The site on this small CPxCG-related zinc finger protein posed a problem of mixed chemistry: a binder had to cover exposed leucine, proline and aromatic side chains while accommodating the acids and arginines scattered among them, many on loops. The binder was a nanobody of 121 residues.

Target sequence: MACSLCRSEQLAFPVPDVAREHLPDDRPGAALCTRCLAVEPVDDPPPERPVFSGSIPGFPDGEAGAIVACLFALVDSLALYRAEISALASEAERRGVDVLLLVDRLASTDGVEPYFDVSRRSRQLAQLLYE

Starting nanobody: QWQLVESGGGLVQAGGSLRLSCTASGFTVSDVLMGWYRQTAGNEREWVAWISTSGGAIYADSVKGRFTISRDNAKNTVYLQMNSLKPEDTAVYYCAAFEDLFRRGGGGIYWGQGTPVTVSS

Modelled complex:
Amino acid sequence: MACSLCRSEQLAFPVPDVAREHLPDDRPGAALCTRCLAVEPVDDPPPERPVFSGSIPGFPDGEAGAIVACLFALVDSLALYRAEISALASEAERRGVDVLLLVDRLASTDGVEPYFDVSRRSRQLAQLLYE
Amino acid sequence: QWQLVESGGGLVQAGGSLRLSCTASGFTVSDVLMGWYRQTAGNEREWVAWISTSGGAIYADSVKGRFTISRDNAKNTVYLQMNSLKPEDTAVYYCAAFEDLFRRGGGGIYWGQGTPVTVSS
Repeated sequence: MACSLCRSEQLAFPVPDVAREHLPDDRPGAALCTRCLAVEPVDDPPPERPVFSGSIPGFPDGEAGAIVACLFALVDSLALYRAEISALASEAERRGVDVLLLVDRLASTDGVEPYFDVSRRSRQLAQLLYE
Repeated sequence: QWQLVESGGGLVQAGGSLRLSCTASGFTVSDVLMGWYRQTAGNEREWVAWISTSGGAIYADSVKGRFTISRDNAKNTVYLQMNSLKPEDTAVYYCAAFEDLFRRGGGGIYWGQGTPVTVSS
């Protein structure tokens, strides 16, 4: 699959049940771009999650990785999805992911160029999650 | 309907500058991710720059420090200021708007017709 924003490889996955109620619709799958981290809906996702870290160094694997990917789907619209982003971040953190540290590390990873403004969104996330 | 119209392309000598404009209709440019792309014959479109809904600008490595993306909300227009142009920058430049891609039936990518830029050596 090719990313609509940058044409790079995407990793398609089924949306986890814990994340589904926090997304703006009920589409069964999503695809994470390995370069820009943009997330697109998928109507017919594969039944099993990919190994995210195999394509994106340092990206969380398993359900935690899928939850983080769902968070990245919404992060450039943080004003609209404050509650949803907070809930997704809490679910990721329960599974051992430090979301703020992860975003900072991904922005410094060769081959990763996030589609959102990392400095601004990190500050907004810190305020949302810890204020 | 969502429409994008690019302008400002042309022929320029290496080292020169051009300013591309992309005027939108049917939506507000600050509500969606906007970008500039370029394409040479026989190749896929290459990302050049994005401007996020918050106004943050993100650039491809090949243009950092030389190109600046900006927007004027009053004119509903996105700009690409291209400085220190090189022959390698020769391409057709396209403006793009990304309707919320995570929404069923509503996620779309809208392209302008393109504006050609030729940088002579």

Every structure and every verdict on binding here came from prediction, not measurement. Numbering runs sequentially along each chain and follows no antibody scheme.

At the outset, the nanobody's CDR3 lay against target Pro24, Val39 to Pro41 and Ala73, while CDR2 met Asp76, Tyr115 and Phe116. Several binder side chains converged on target Leu5. Each variant was made from the best design so far, called the parent.

## p.Leu101Met

Leu101, in CDR3, rested against target Glu40. The predicted consequence of p.Leu101Met for complex formation was a gain. Methionine lay against target Pro41 instead, perhaps because an unbranched chain settled more easily along this strand. The variant became the parent.

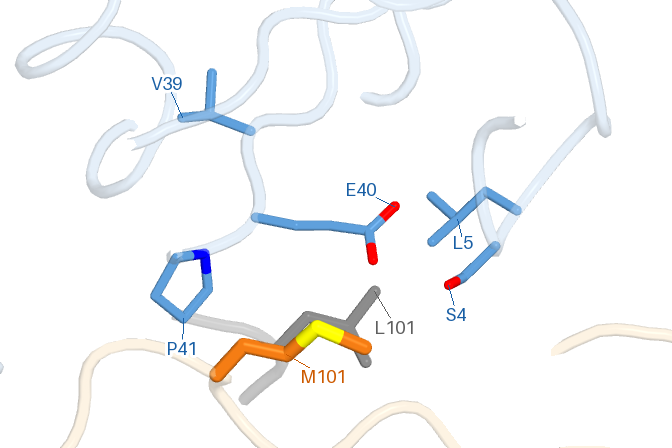
The p.Leu101Met site, with the old side chain gray, the new one orange, and target residues including Glu40 and Pro41 blue. These views use one predicted model apiece and draw its polar contacts as dashes; only those that persist from model to model count as bonds in the text.

## p.Phe102Asp

Phe102, next along CDR3, sat among target Leu23 to Asp25, Val39 to Pro41 and Ala73, with a main-chain hydrogen bond to Asp25. When p.Phe102Asp went into the binder, predicted affinity fell sharply. No reliable pose emerged. A small carboxylate probably suited this largely nonpolar pocket poorly, especially beside the target's own acids.

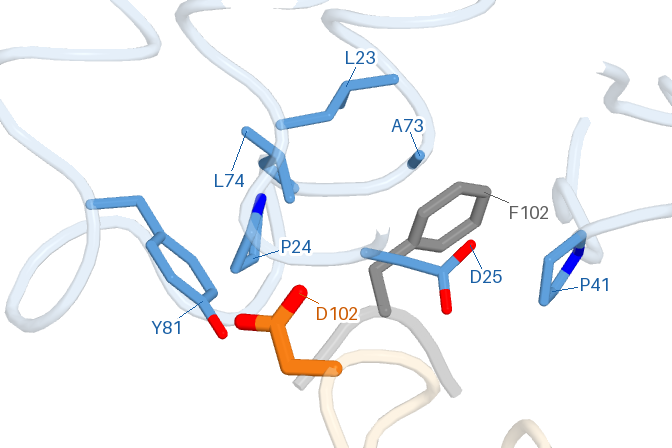
The p.Phe102Asp variant laid onto the parent's pose, near target Pro24, Asp25 and Ala73.

## p.Phe102Leu

Leucine was next to replace the ring in that pocket. Here p.Phe102Leu greatly lowered predicted binding, and the nanobody could not be placed with confidence. Hydrophobicity alone seemed insufficient without the size and flat face of a ring.

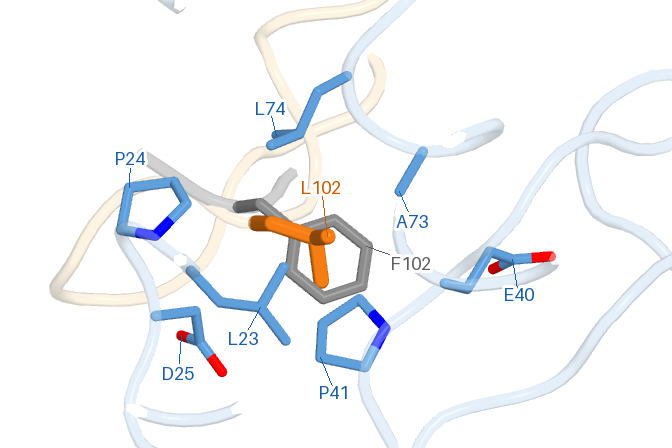
The p.Phe102Leu site among target Leu23, Pro24, Pro41 and Ala73.

## p.Trp50Tyr

Trp50, in CDR2, spanned target Leu5, Cys6, Cys36 and Tyr115. If the binder carried p.Trp50Tyr, the complex was expected to form less readily. Tyrosine kept Leu5 and Tyr115 but missed both cysteines, suggesting that this patch needed the breadth of an indole.

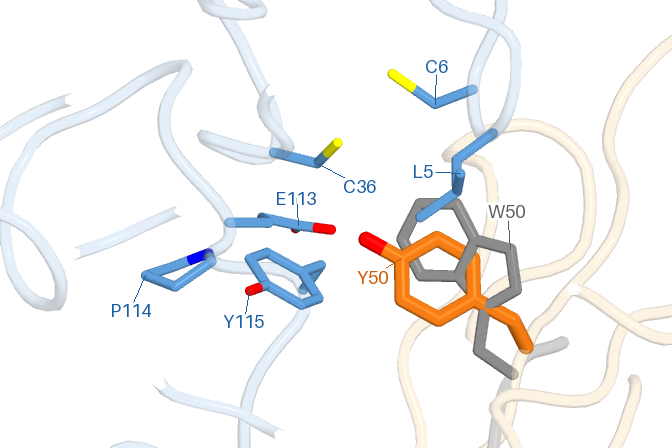
The p.Trp50Tyr site with target Leu5, Cys6, Cys36 and Tyr115.

## p.Met101Tyr

The parent's Met101 leaned on target Pro41. The effect of p.Met101Tyr on computed binding, judged against the parent, was a large reduction. With no dependable pose to inspect, one could only suspect that a rigid ring fitted badly where aliphatic chains had been accommodated.

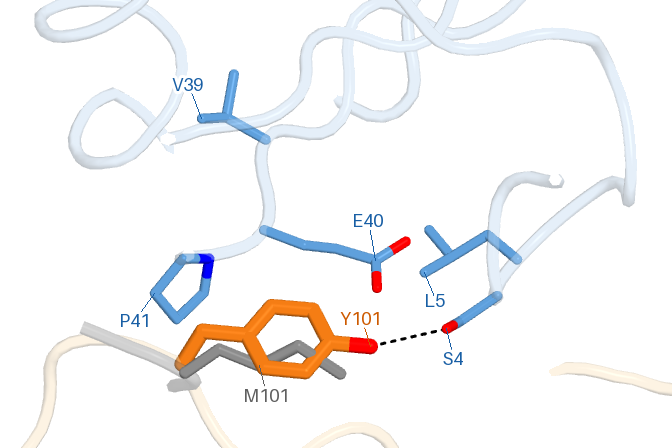
The p.Met101Tyr site beside target Val39, Glu40 and Pro41.

## p.Phe102Trp

Binder Phe102 still occupied the pocket between target Pro24, Pro41 and Ala73. Once p.Phe102Trp was in place, the nanobody was predicted to bind more tightly. Tryptophan preserved the old contacts, reached target Ala30 and Leu74, and hydrogen-bonded to the backbone of Val39. Fuller packing and a satisfied indole NH probably both helped. The replacement was carried forward alongside Met101.

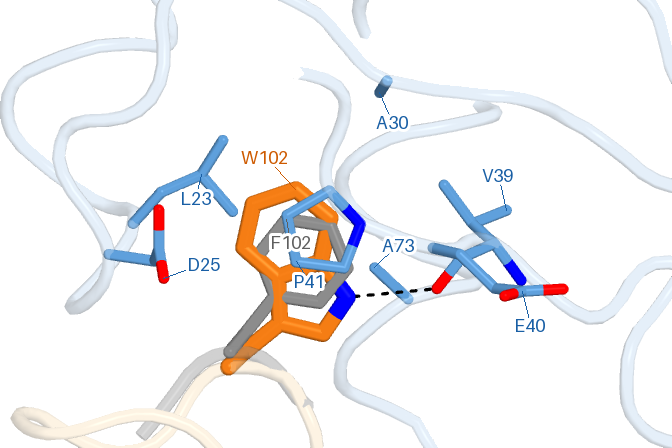
The p.Phe102Trp site among target Leu23, Ala30, Val39 and Ala73.

## p.Ser54Trp

Ser54, in CDR2, hydrogen-bonded to target Asp117 and lay against Arg120, which also bonded to its backbone. For p.Ser54Trp, the modelled consequence was a heavy loss in complex formation. Tryptophan met target Arg121 instead, and binder Ser52 and Thr53 lost hydrogen bonds to Asp76. Its bulk apparently disrupted a close polar network.

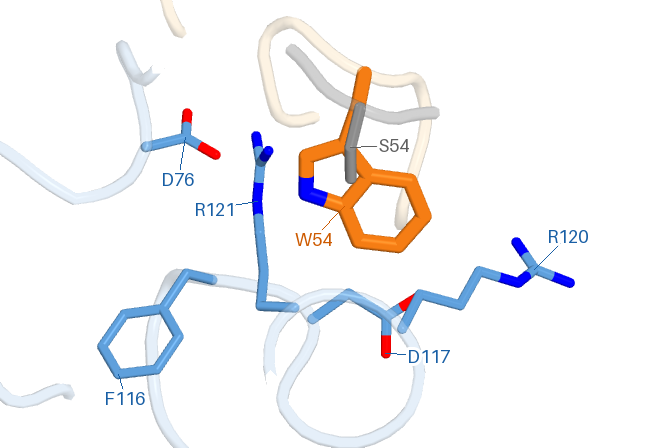
The p.Ser54Trp site with target Asp76, Asp117, Arg120 and Arg121.

## p.Tyr59Lys

Tyr59, at the end of CDR2, only grazed target Glu113. When p.Tyr59Lys was introduced, predicted affinity roughly held. Lysine found no lasting partner despite the nearby acid, as might be expected at the edge of an interface. The parent kept its tyrosine.

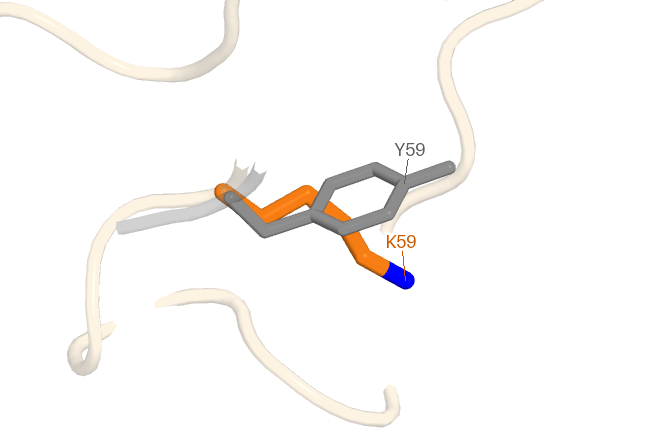
The p.Tyr59Lys site, with no target residue close enough to be drawn.

## p.Trp102Tyr

Binder Trp102 reached target Ala30 and Leu74 and bonded to the Val39 backbone. Here p.Trp102Tyr lowered predicted binding steeply, leaving no trustworthy pose. Since phenylalanine had been accommodated, smaller size was hardly the whole explanation; the hydroxyl may have pointed into nonpolar surroundings without a partner.

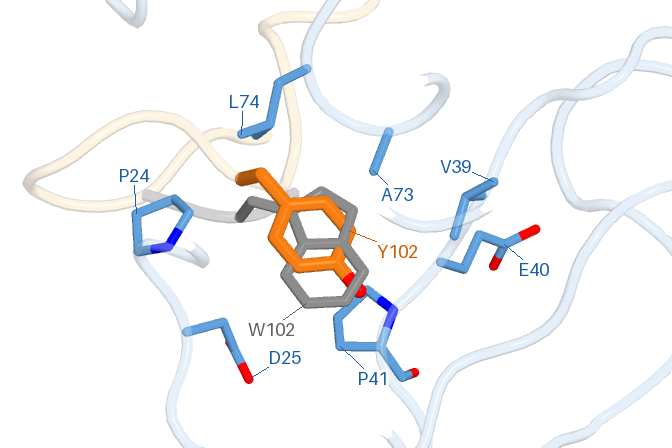
The p.Trp102Tyr site among target Pro24, Val39, Ala73 and Leu74.

## p.Asp100Gly

Asp100, in CDR3, lay against target Tyr81 and hydrogen-bonded to it. With p.Asp100Gly, the complex was expected to form far less readily. Glycine merely brushed target Ser77. Binder Met101 shifted from Pro41 to Leu5, and Trp102 exchanged its main-chain bond with Asp25 for another hydrogen bond to that residue. Losing the Tyr81 contact while adding backbone freedom probably unsettled the loop.

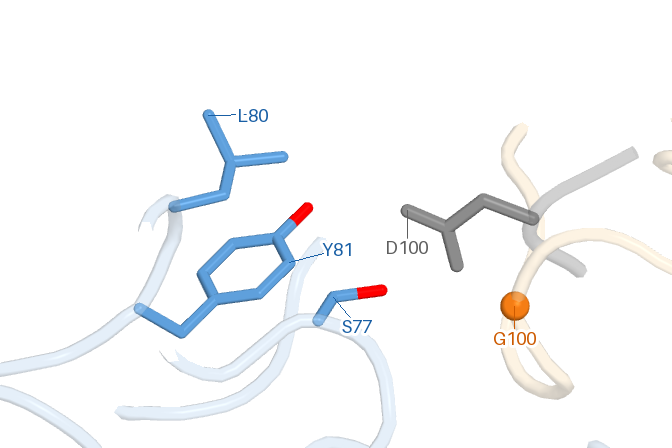
The p.Asp100Gly site with target Ser77, Leu80 and Tyr81.

## p.Ser52Lys

Ser52, in CDR2, hydrogen-bonded to target Asp76. Relative to the parent, the predicted effect of p.Ser52Lys was a severe reduction in binding. No convincing pose was found, so nothing supported a salt bridge to that acid. A long, charged chain may have been costly to bury here.

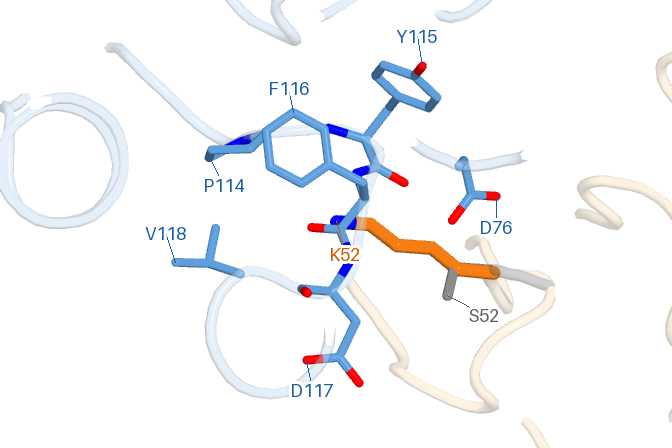
The p.Ser52Lys variant laid onto the parent's pose, near target Asp76, Tyr115 and Asp117.

## p.Gly56Arg

Gly56, also in CDR2, made only glancing contact with target Asp117. Once it carried p.Gly56Arg, the nanobody was modelled as binding much more loosely. Arginine skimmed target Glu113, Pro114, Phe116 and Asp117, while CDR2 lost hydrogen bonds to Asp76 and Arg120. New framework contacts, including a salt bridge from Asp61 to target Arg35, suggested that the binder had shifted at CDR2's expense.

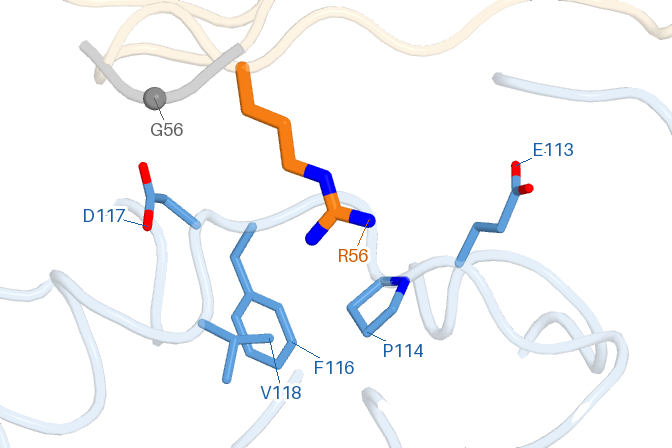
The p.Gly56Arg site beside target Glu113, Pro114, Phe116 and Asp117.

## p.Ser52Tyr

The parent still had Ser52 bonded to target Asp76. For complex formation, p.Ser52Tyr brought a predicted gain. The ring lay along target Tyr115, Phe116 and Asp117, and the tyrosine hydrogen-bonded to the Pro114 backbone. Binder Thr53 traded its bonds to Asp76 for one to Arg120, Leu33 moved from Leu5 to Tyr115, and Ile109 picked up Ser4. Broad packing on the target loop plausibly outweighed the lost polar contacts. This variant became the parent.

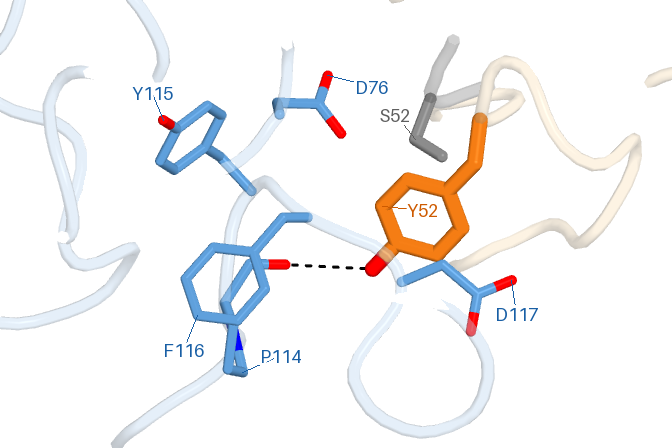
The p.Ser52Tyr site with target Asp76 and Pro114 to Asp117.

## p.Leu33Lys

Leu33, in CDR1, now rested on target Tyr115. When p.Leu33Lys was put in, computed affinity dropped a long way. Lysine still touched Tyr115, although binder Arg104 left target Pro24. The contacts explained little; the cost of burying a charge was one possible cause.

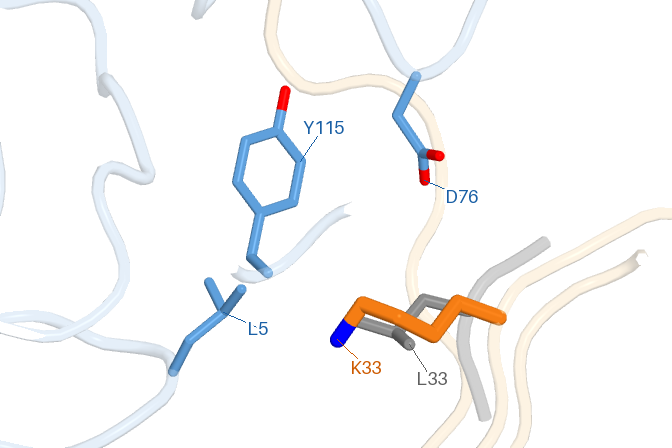
The p.Leu33Lys site with target Leu5, Asp76 and Tyr115.

## p.Tyr52Trp

Binder Tyr52 covered target Tyr115 to Asp117 and bonded to the Pro114 backbone. Here p.Tyr52Trp kept predicted binding about steady. Tryptophan retained those contacts and added a bond to the Tyr115 backbone, so either ring seemed to serve. Binder Arg104 again left Pro24, which argued that this contact mattered little. Tyrosine stayed in the parent.

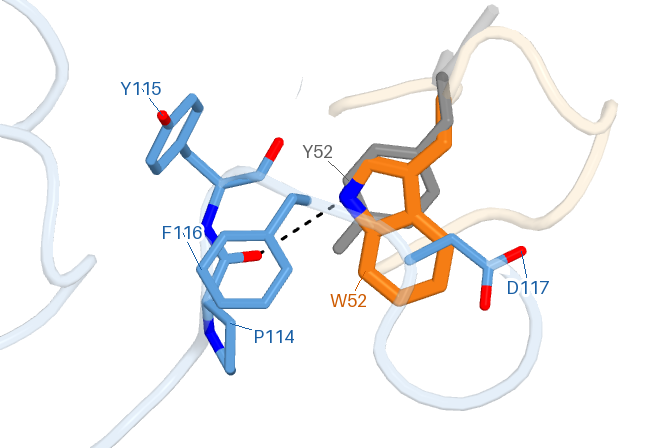
The p.Tyr52Trp site along target Pro114 to Asp117.

## p.Tyr52Met

Methionine next replaced the tyrosine lying along target Pro114 to Asp117. If the binder underwent p.Tyr52Met, its complex was predicted to form much less readily. Methionine reached Phe116 and Asp117 but gave up both the Tyr115 packing and the Pro114 hydrogen bond. It probably supplied neither a ring's broad face nor the polar anchoring that even serine had offered.

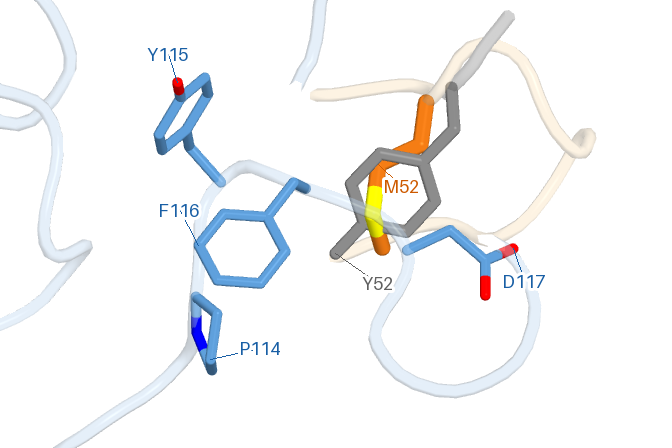
The p.Tyr52Met site along target Pro114 to Asp117.

## p.Tyr52Arg

Arginine was then set against the same target loop in place of Tyr52. The computed effect of p.Tyr52Arg on binding was a large reduction from the parent. Arginine bonded to the Pro114 and Tyr115 backbones, as tryptophan had, and touched Phe116 and Asp117, but did not pack against Tyr115. Hydrogen bonds apparently could not make up for lost aromatic packing and an added charge.

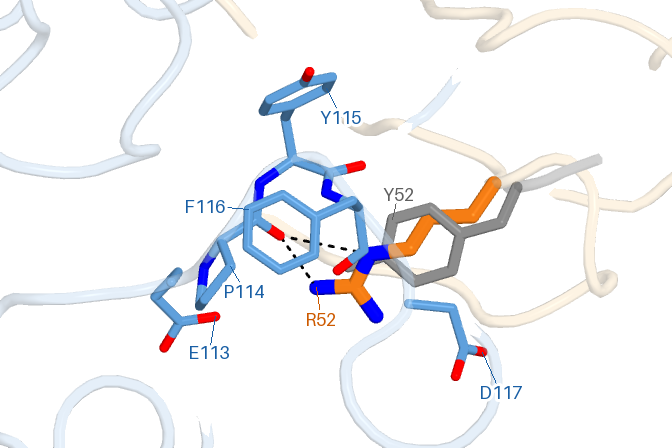
The p.Tyr52Arg site along target Glu113 to Asp117.

## p.Leu33Phe

The parent's Leu33 remained against target Tyr115. Once p.Leu33Phe was made, the nanobody was predicted to bind far more loosely. Phenylalanine touched both target Leu5 and Tyr115, but binder Trp50 lost Tyr115 and Arg104 lost Pro24. The larger side chain may have crowded Trp50 away from its partner.

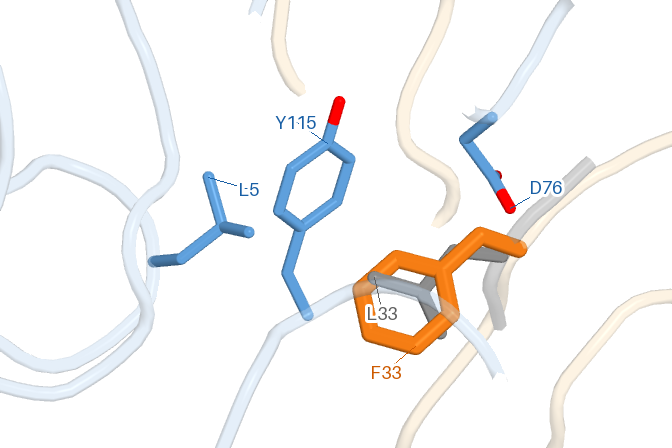
The p.Leu33Phe site with target Leu5, Asp76 and Tyr115.

## The resulting design

The best design was p.Ser52Tyr/p.Leu101Met/p.Phe102Trp. Its predicted binding was far better than that of the starting nanobody, and its interface was modelled with confidence.

Final nanobody: QWQLVESGGGLVQAGGSLRLSCTASGFTVSDVLMGWYRQTAGNEREWVAWIYTSGGAIYADSVKGRFTISRDNAKNTVYLQMNSLKPEDTAVYYCAAFEDMWRRGGGGIYWGQGTPVTVSS

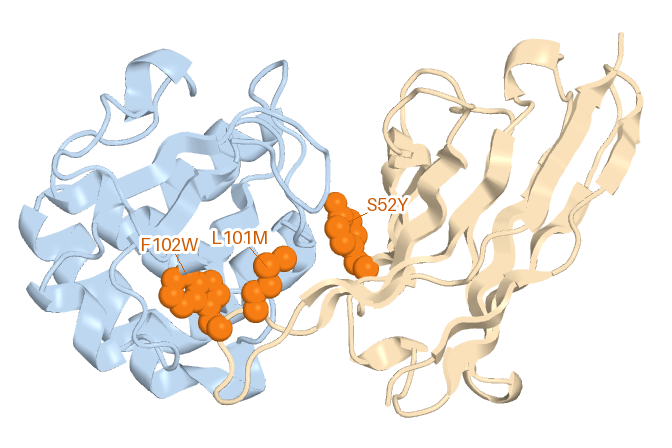
The whole final complex, target pale blue and binder pale orange, with the side chains of p.Ser52Tyr/p.Leu101Met/p.Phe102Trp as orange spheres.

For this target, the predictions favored a binder with aromatic side chains matched to separate patches. Position 102 did best with tryptophan, filling the pocket lined by target Pro24, Ala30, Pro41 and Leu74 and bonding to the Val39 backbone. Position 52 called for tyrosine or tryptophan, which combined packing on target Tyr115 with a bond to the Pro114 backbone. At position 50, tryptophan, which reached the target's Cys6 and Cys36, was preferred to tyrosine.

Around these anchors, the models favored flexible methionine at 101, leucine at 33, aspartate at 100 against target Tyr81, and small residues at 54 and 56, while position 59 tolerated lysine. They argued against aspartate, leucine or tyrosine at 102, positive charge at 33 or 52, methionine at 52, glycine at 100, and added bulk at 33, 54, 56 or 101. A nearby target acid was not sufficient reason to add lysine or arginine, since none of those replacements improved predicted binding.